# A nanobody against the acidic face of a response regulatory domain

A phenylalanine stood out on this site, an exposed aromatic ring on a helical surface crowded with aspartates and glutamates. It belonged to a response regulatory domain-containing protein from Xanthomonadaceae, and the binder was a 114-residue nanobody. All structures and binding outcomes here were predicted, with no affinity measurements to support them.

Target sequence: MKPIRILLIEDNSTDAELIGFELEDAGIHCELVRVELRQELETALERHDWTLAICDSRLPGLGGEDAFALIRQTLPQLPVLFCTGGETDPESPLATTISQAHGHISKDCLSELVPAILKLRLF

Starting nanobody: QVQLVESGGGLVQAEGSLRLSCLVSGDVPDNFPAGWYRQAPGKQREFVARISRSGKPKYADSVRGRFTISKDNSKKTLYLQMGSLQPEDTAVYYCRLFSRPTYWGQGTQVTVSS

The predicted pose of the binder on its target:
Amino acid sequence: MKPIRILLIEDNSTDAELIGFELEDAGIHCELVRVELRQELETALERHDWTLAICDSRLPGLGGEDAFALIRQTLPQLPVLFCTGGETDPESPLATTISQAHGHISKDCLSELVPAILKLRLF
Amino acid sequence: QVQLVESGGGLVQAEGSLRLSCLVSGDVPDNFPAGWYRQAPGKQREFVARISRSGKPKYADSVRGRFTISKDNSKKTLYLQMGSLQPEDTAVYYCRLFSRPTYWGQGTQVTVSS
Repeated sequence: MKPIRILLIEDNSTDAELIGFELEDAGIHCELVRVELRQELETALERHDWTLAICDSRLPGLGGEDAFALIRQTLPQLPVLFCTGGETDPESPLATTISQAHGHISKDCLSELVPAILKLRLF
Repeated sequence: QVQLVESGGGLVQAEGSLRLSCLVSGDVPDNFPAGWYRQAPGKQREFVARISRSGKPKYADSVRGRFTISKDNSKKTLYLQMGSLQPEDTAVYYCRLFSRPTYWGQGTQVTVSS
């Protein structure tokens, strides 16, 4: 079976840990690699063996729109799920970007993360 | 309101054992991920161990094989069994509930004498 490698674009260590717990409890055995900064994301995208990216809406110095654009430019076949806290202005560019992704999970409802991943049929 | 209260700290000789407890009270789910951290004087707080919602543990390299994390969901209590204690394990130990927002206990002192 192909190894599952998940790129996590998330600067909050607690949120990253909670996402990891959801994957572990669901029996998803994967490599979860966290990046927090634009340069780290750029370096990570040099790899071509990612199964999925999970993206926060905001990082220091890198908005979710910009992160999504960078992923799409570099690895256009990589599925992206947004996993965000708080409310997003429905008329903002970020809301449009999220609607273009492969899915969106609220950090307040992390029980929906694994179902959303499975729906993508990546493994 | 959520509160975490550690107990079980104290003075112990090297190679000794202690069991820490962390009682979680307030409006929390019955099944919670949680962990232990520690802070020695003059150092930053560091990770010790965590346990997932389903009971899967992870440990810092420095304590693997000597410490065991567990929880009793019915008592809303997190445990840390510390064995083969060394002076470098001397620290204030804090429990943590992995929630949004995250919650911390007040800490319990563990002192390991040579």

Residues are numbered sequentially along each chain, without an antibody numbering scheme. The target's phenylalanine, F21, lay against the nanobody's P33 in CDR1, R50 and S52 in CDR2, and F98 in CDR3. Around it, nanobody arginines paired with the target's D15, E17, E22, E24 and D108. Each design made one substitution in the working design, the best so far, and was compared with it.

## The base of CDR3 and the CDR2 turn

The first design tried R96F in CDR3, where the arginine hydrogen-bonded to the target's T14 and formed a salt bridge with E17. Predicted binding was reduced. The complex could not be modelled reliably, so no new contacts could be read, but a phenyl ring offers neither a charge nor a hydrogen-bond donor.

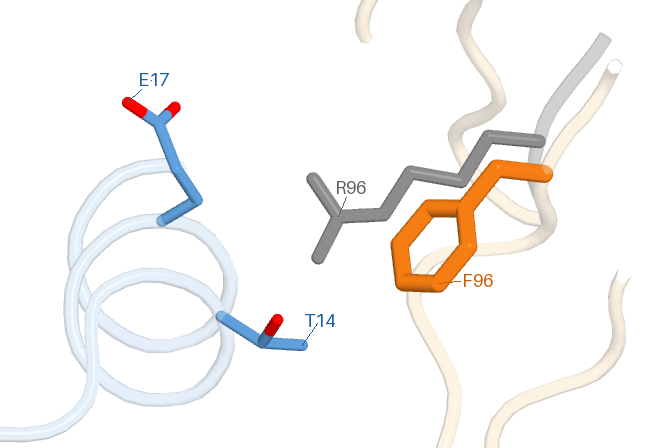
R96F beside the target's T14 and E17, with the old side chain gray, the new one orange and target residues blue. Here and below, any dashes link polar atoms that lie close in one sampled model; the text goes by what most predictions agree on, which may be fewer bonds.

R96Y replaced the same partner of T14 and E17 with a ring bearing a hydroxyl. It came out behind in the prediction, again without a dependable binding arrangement. A hydroxyl was apparently not enough to replace a long, positively charged side chain.

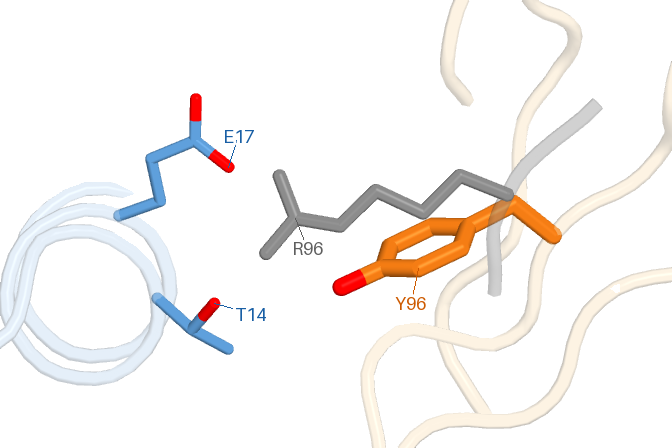
R96Y with the target's T14 and E17.

In CDR2, S54 rested against the target's D25 and hydrogen-bonded to it through both backbone and side chain. With S54A, computed binding went up, and the alanine was carried forward. The backbone bond and close packing survived, so the hydroxyl seemed dispensable. Its bond may not have repaid the cost of shedding water.

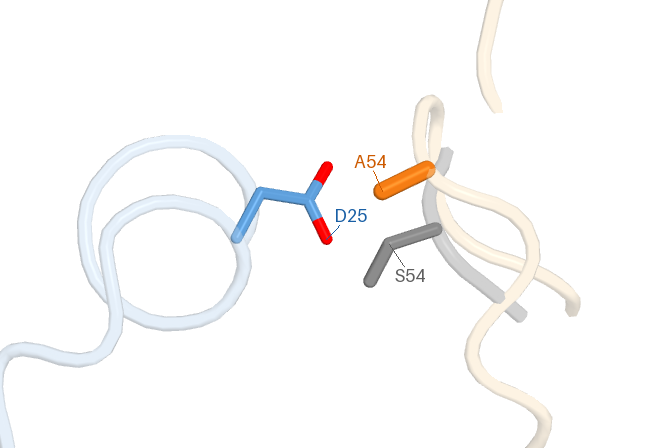
S54A next to the target's D25.

P101R changed a CDR3 proline that had no lasting contact with the target. Predicted binding was reduced. The arginine found no partner either, and the neighboring R100 lost its contact with the target's L18. Proline restricts the backbone and may have been holding R100 in position.

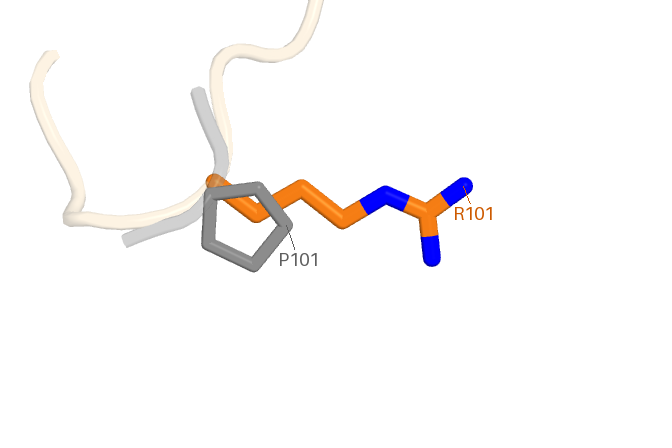
A close-up of P101R in CDR3.

S52D altered a CDR2 serine that touched the target's F21 and hydrogen-bonded to D25. This design came out behind in the prediction. The aspartate sat against D25, negative beside negative, and repulsion probably drove the accompanying shift of the nanobody. P33 left F21, while R53 and A54 lost their backbone bonds to D25. New contacts from the nanobody's Y37 to E17, R50 to D25 and F98 to L18 did not compensate.

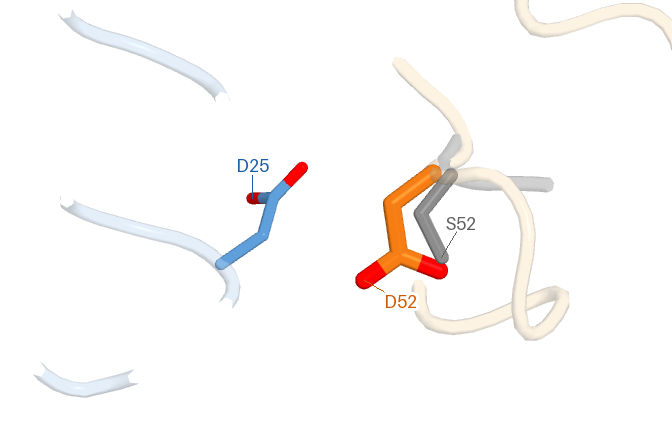
S52D near the target's D25, with the old binder laid onto the new pose.

## CDR3 and the neighborhood of F21

T102N replaced a CDR3 threonine that only grazed the target's T14. Predicted binding was essentially unchanged, and threonine stayed. The asparagine leaned on T14 and hydrogen-bonded to it, and the nanobody's K56 settled against E24. A bond at the edge of an interface may do little more than replace one with water.

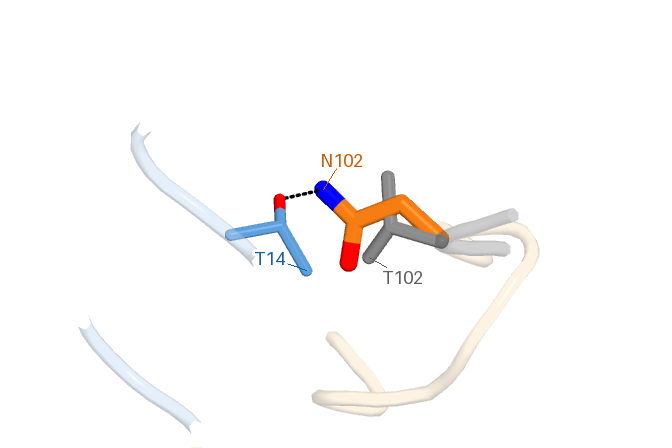
T102N beside the target's T14.

F98Y added a hydroxyl to the CDR3 ring that lay against the target's E17 and F21. The design came out ahead in the prediction, and Y98 joined A54 in the working design. Tyrosine kept the same partners, and K56 gained contact with E24, as it had with T102N. A polar tip might suit the acidic surroundings, but the contacts did not explain the gain.

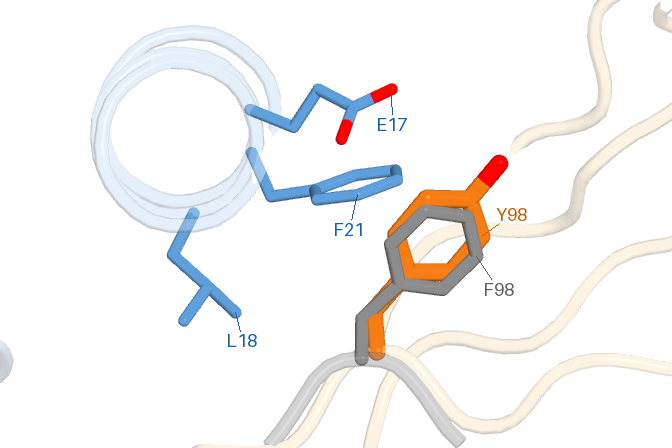
F98Y with the target's E17, L18 and F21.

A54E changed the alanine that nestled against the target's D25 and bonded to it through the backbone. Computed binding went down sharply. No trustworthy arrangement emerged, probably because a larger, negative side chain was both crowded and repelled beside D25.

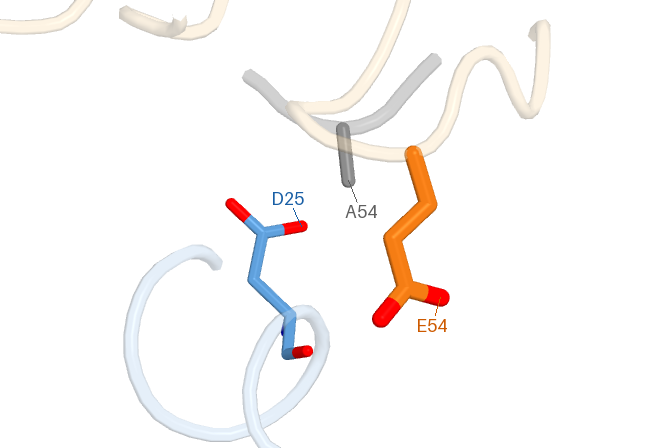
A54E near the target's D25.

The CDR2 residue R53 formed a salt bridge with the target's E22 and a backbone hydrogen bond to D25. R53H reduced predicted binding. Histidine kept the backbone bond, added a side-chain bond to D25 and touched F21, but the bridge was gone. Pairing with E22 seemed worth more than these additions.

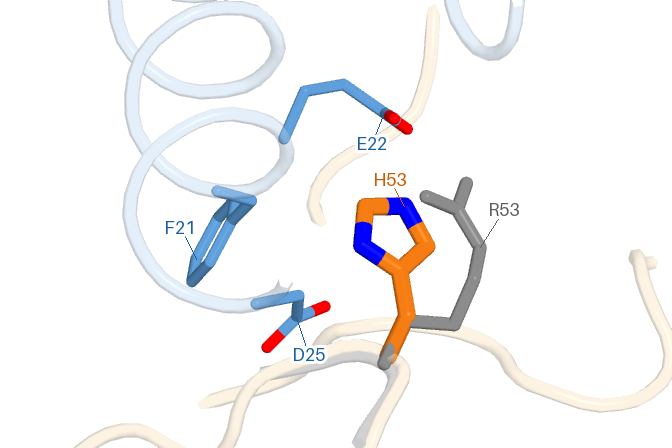
R53H among the target's F21, E22 and D25.

## Across the site, from D108 to E24

R100K exchanged one positive residue for another in CDR3, where arginine bridged the target's D15 and D108 and lay along L18 and K107. Computed binding went down. Lysine engaged only D15, although elsewhere the nanobody's K56 met D25 and T102 bonded to T14. Arginine's broad, flat guanidinium group probably spanned the acids in a way that a single amino group could not.

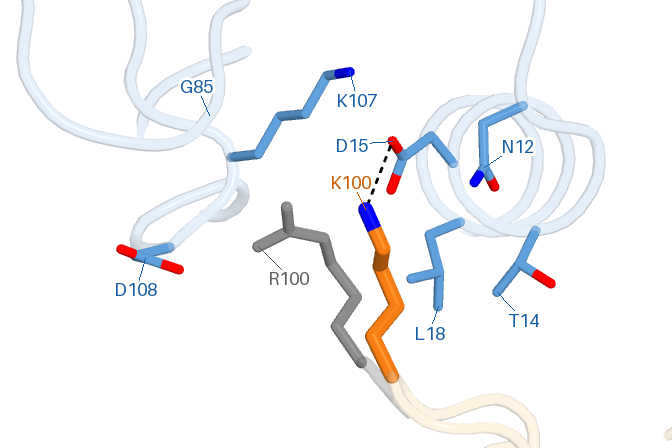
R100K with target residues including D15, L18, K107 and D108.

Y98L swapped the ring resting on the target's E17 and F21 for a branched aliphatic group. It came out behind in the prediction. Leucine touched L18 and F21 instead, while the nanobody's P33 and S52 lost F21, and S52 lost its bond to D25. R50 gained a bridge to D25, and R100 moved against D15 but also near the positive K107. An aromatic ring seemed to organize this area better.

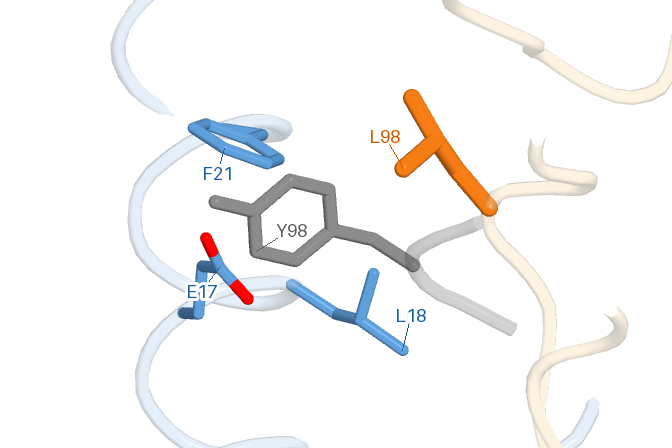
Y98L with the target's E17, L18 and F21.

I51F enlarged a CDR2 residue that only brushed the target's F21. Predicted binding was reduced. The new ring made no persistent target contact and the nanobody shifted, separating P33 and S52 from F21 and breaking the bond from S52 to D25. Its Y37 reached E17 and R50 reached D25. Isoleucine probably supported the loop from within, where extra bulk disturbed its neighbors.

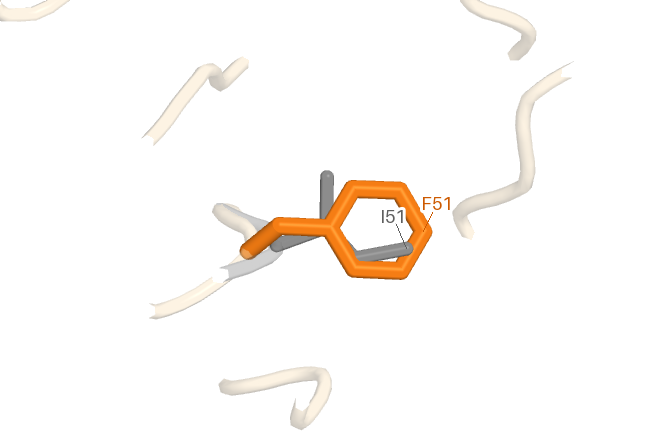
I51F, with the old binder laid onto the new pose.

R53W put a large ring in place of the arginine that paired with the target's E22 and bonded through its backbone to D25. Computed binding went down. Tryptophan kept the backbone bond and spread over L18, F21 and E22. As with histidine, added packing apparently could not make up for the salt bridge.

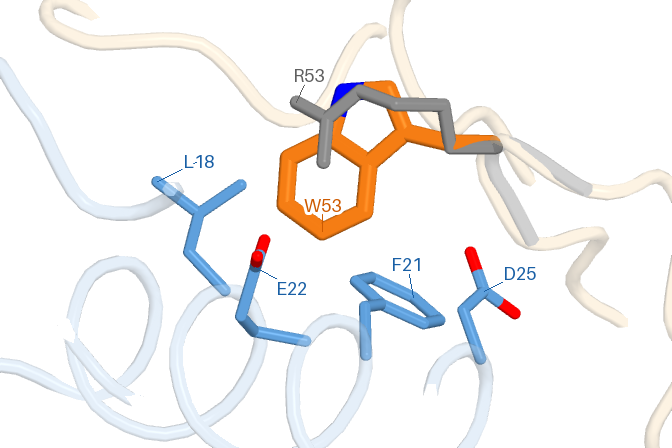
R53W with the target's L18, F21, E22 and D25.

In CDR2, R50 lay against the target's F21 and formed a salt bridge with E24. R50Y came out far behind in the prediction. Its placement was too uncertain to interpret. Arginine can cover a ring and pair with an acid at once, and tyrosine could probably offer only the former.

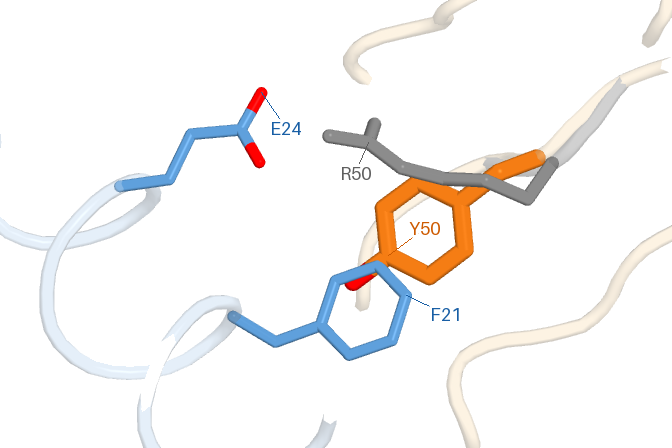
R50Y near the target's F21 and E24, with the variant laid onto the earlier design's pose.

## The rim and the flanks of CDR3

K56I replaced a CDR2 lysine that rested on the target's E24 and hydrogen-bonded to its backbone. Predicted binding was improved, and I56 entered the working design. Isoleucine kept the packing and gave up the bond. The lysine had formed no salt bridge, so a less flexible hydrophobic group may have covered the same surface at lower cost.

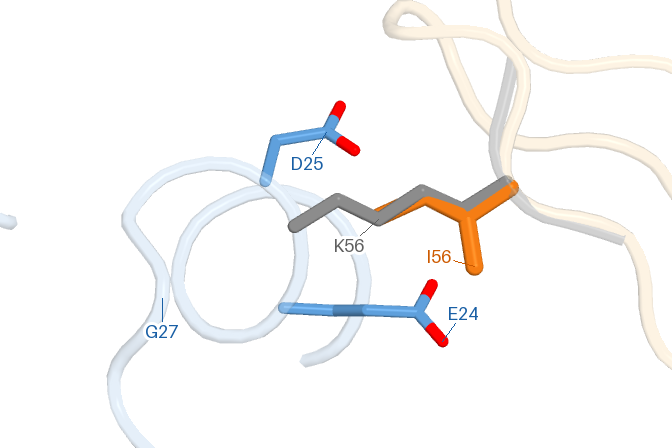
K56I with the target's E24, D25 and G27.

S99Q lengthened a CDR3 residue in faint contact with the target's T14 and L18. Computed binding held about level, and serine was retained. Glutamine's contacts were just as faint, suggesting that its extra reach went unused.

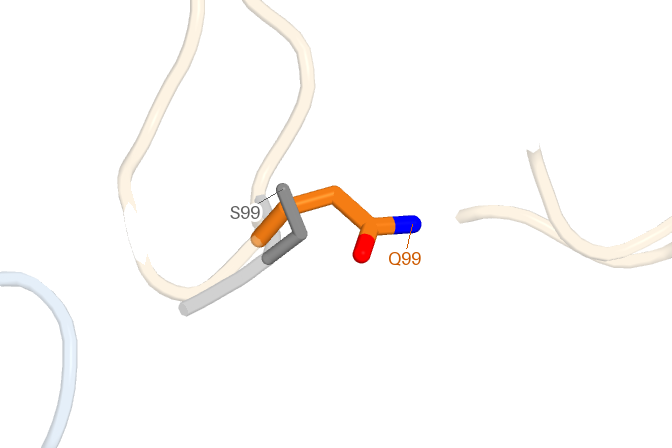
A close-up of S99Q in CDR3.

N31L changed a CDR1 asparagine with no regular partner on the target. Predicted binding hardly moved, so the substitution was not kept. Leucine also stayed clear of the target, with apparently no surface to cover.

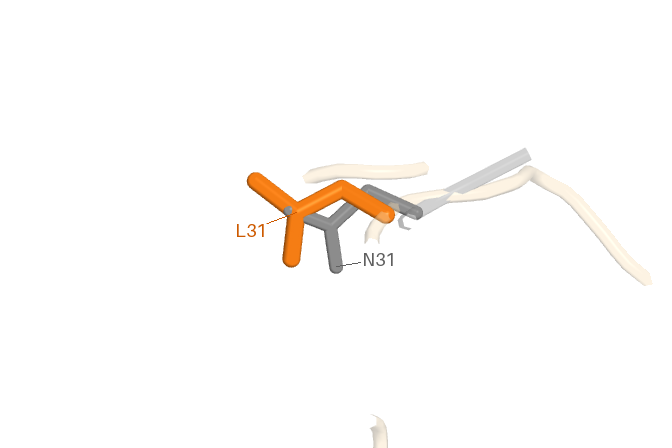
A close-up of N31L in CDR1.

R96Q placed a neutral amide where arginine bonded to the target's T14 and paired with E17. Computed binding went down steeply. Glutamine merely skimmed T14, and a new bond from the nanobody's T102 to T14 did not compensate. Together with the aromatic replacements, this suggested that the position needed arginine's charge and reach.

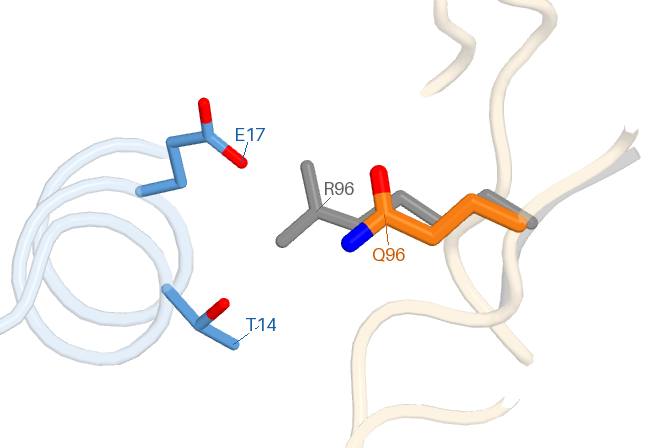
R96Q with the target's T14 and E17.

D30S removed a negative charge from a CDR1 position that made no sustained target contact. Predicted binding was about the same, and aspartate stayed. Serine made no lasting contact either, so the charge was probably too remote to matter.

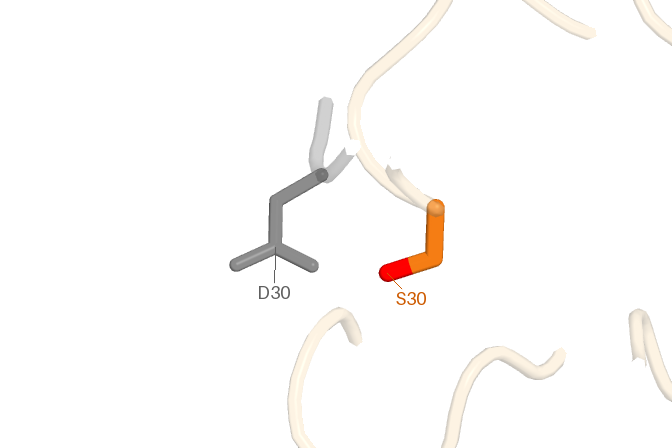
D30S, with the old binder laid onto the new pose.

## What the predictions favored on this target

The best design overall combined S54A, F98Y and K56I. It came out far ahead of the starting nanobody in the prediction, with moderate confidence in the modelled interface.

Final nanobody: QVQLVESGGGLVQAEGSLRLSCLVSGDVPDNFPAGWYRQAPGKQREFVARISRAGIPKYADSVRGRFTISKDNSKKTLYLQMGSLQPEDTAVYYCRLYSRPTYWGQGTQVTVSS

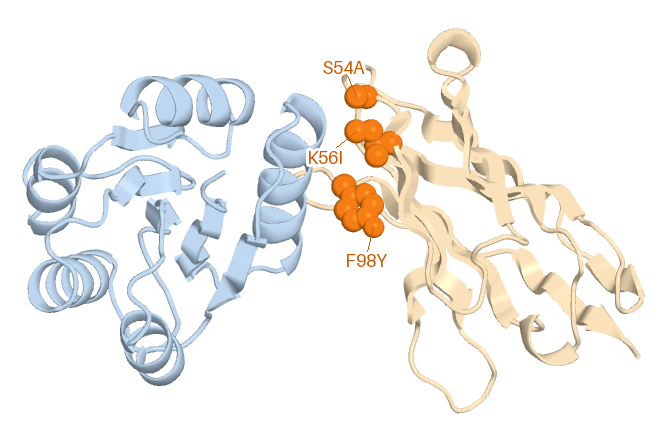
The whole final complex, with the target pale blue, the binder pale orange and the side chains that differ from the start as orange spheres.

The predictions favored a binder that surrounded the target's F21 and matched the nearby acids with arginines: R50 for E24, R53 for E22, R96 for E17, and R100 for both D15 and D108. Every replacement of these arginines reduced predicted binding, even lysine at position 100. Against F21, the preferred residue at 98 was aromatic, with tyrosine ahead of phenylalanine, while P33 and S52 completed the packing.

Beside the target's D25, the models preferred small, uncharged binder residues, serine at 52 and alanine at 54, with the backbone bonds from 53 and 54 intact. Against E24, position 56 did better with isoleucine than lysine. The substitutions tried at 30, 31, 99 and 102 made little difference. The predictions argued against placing acids near D25, trading salt bridges for aromatic bulk, or disturbing I51 and P101, which seemed to hold the contacting loops in shape.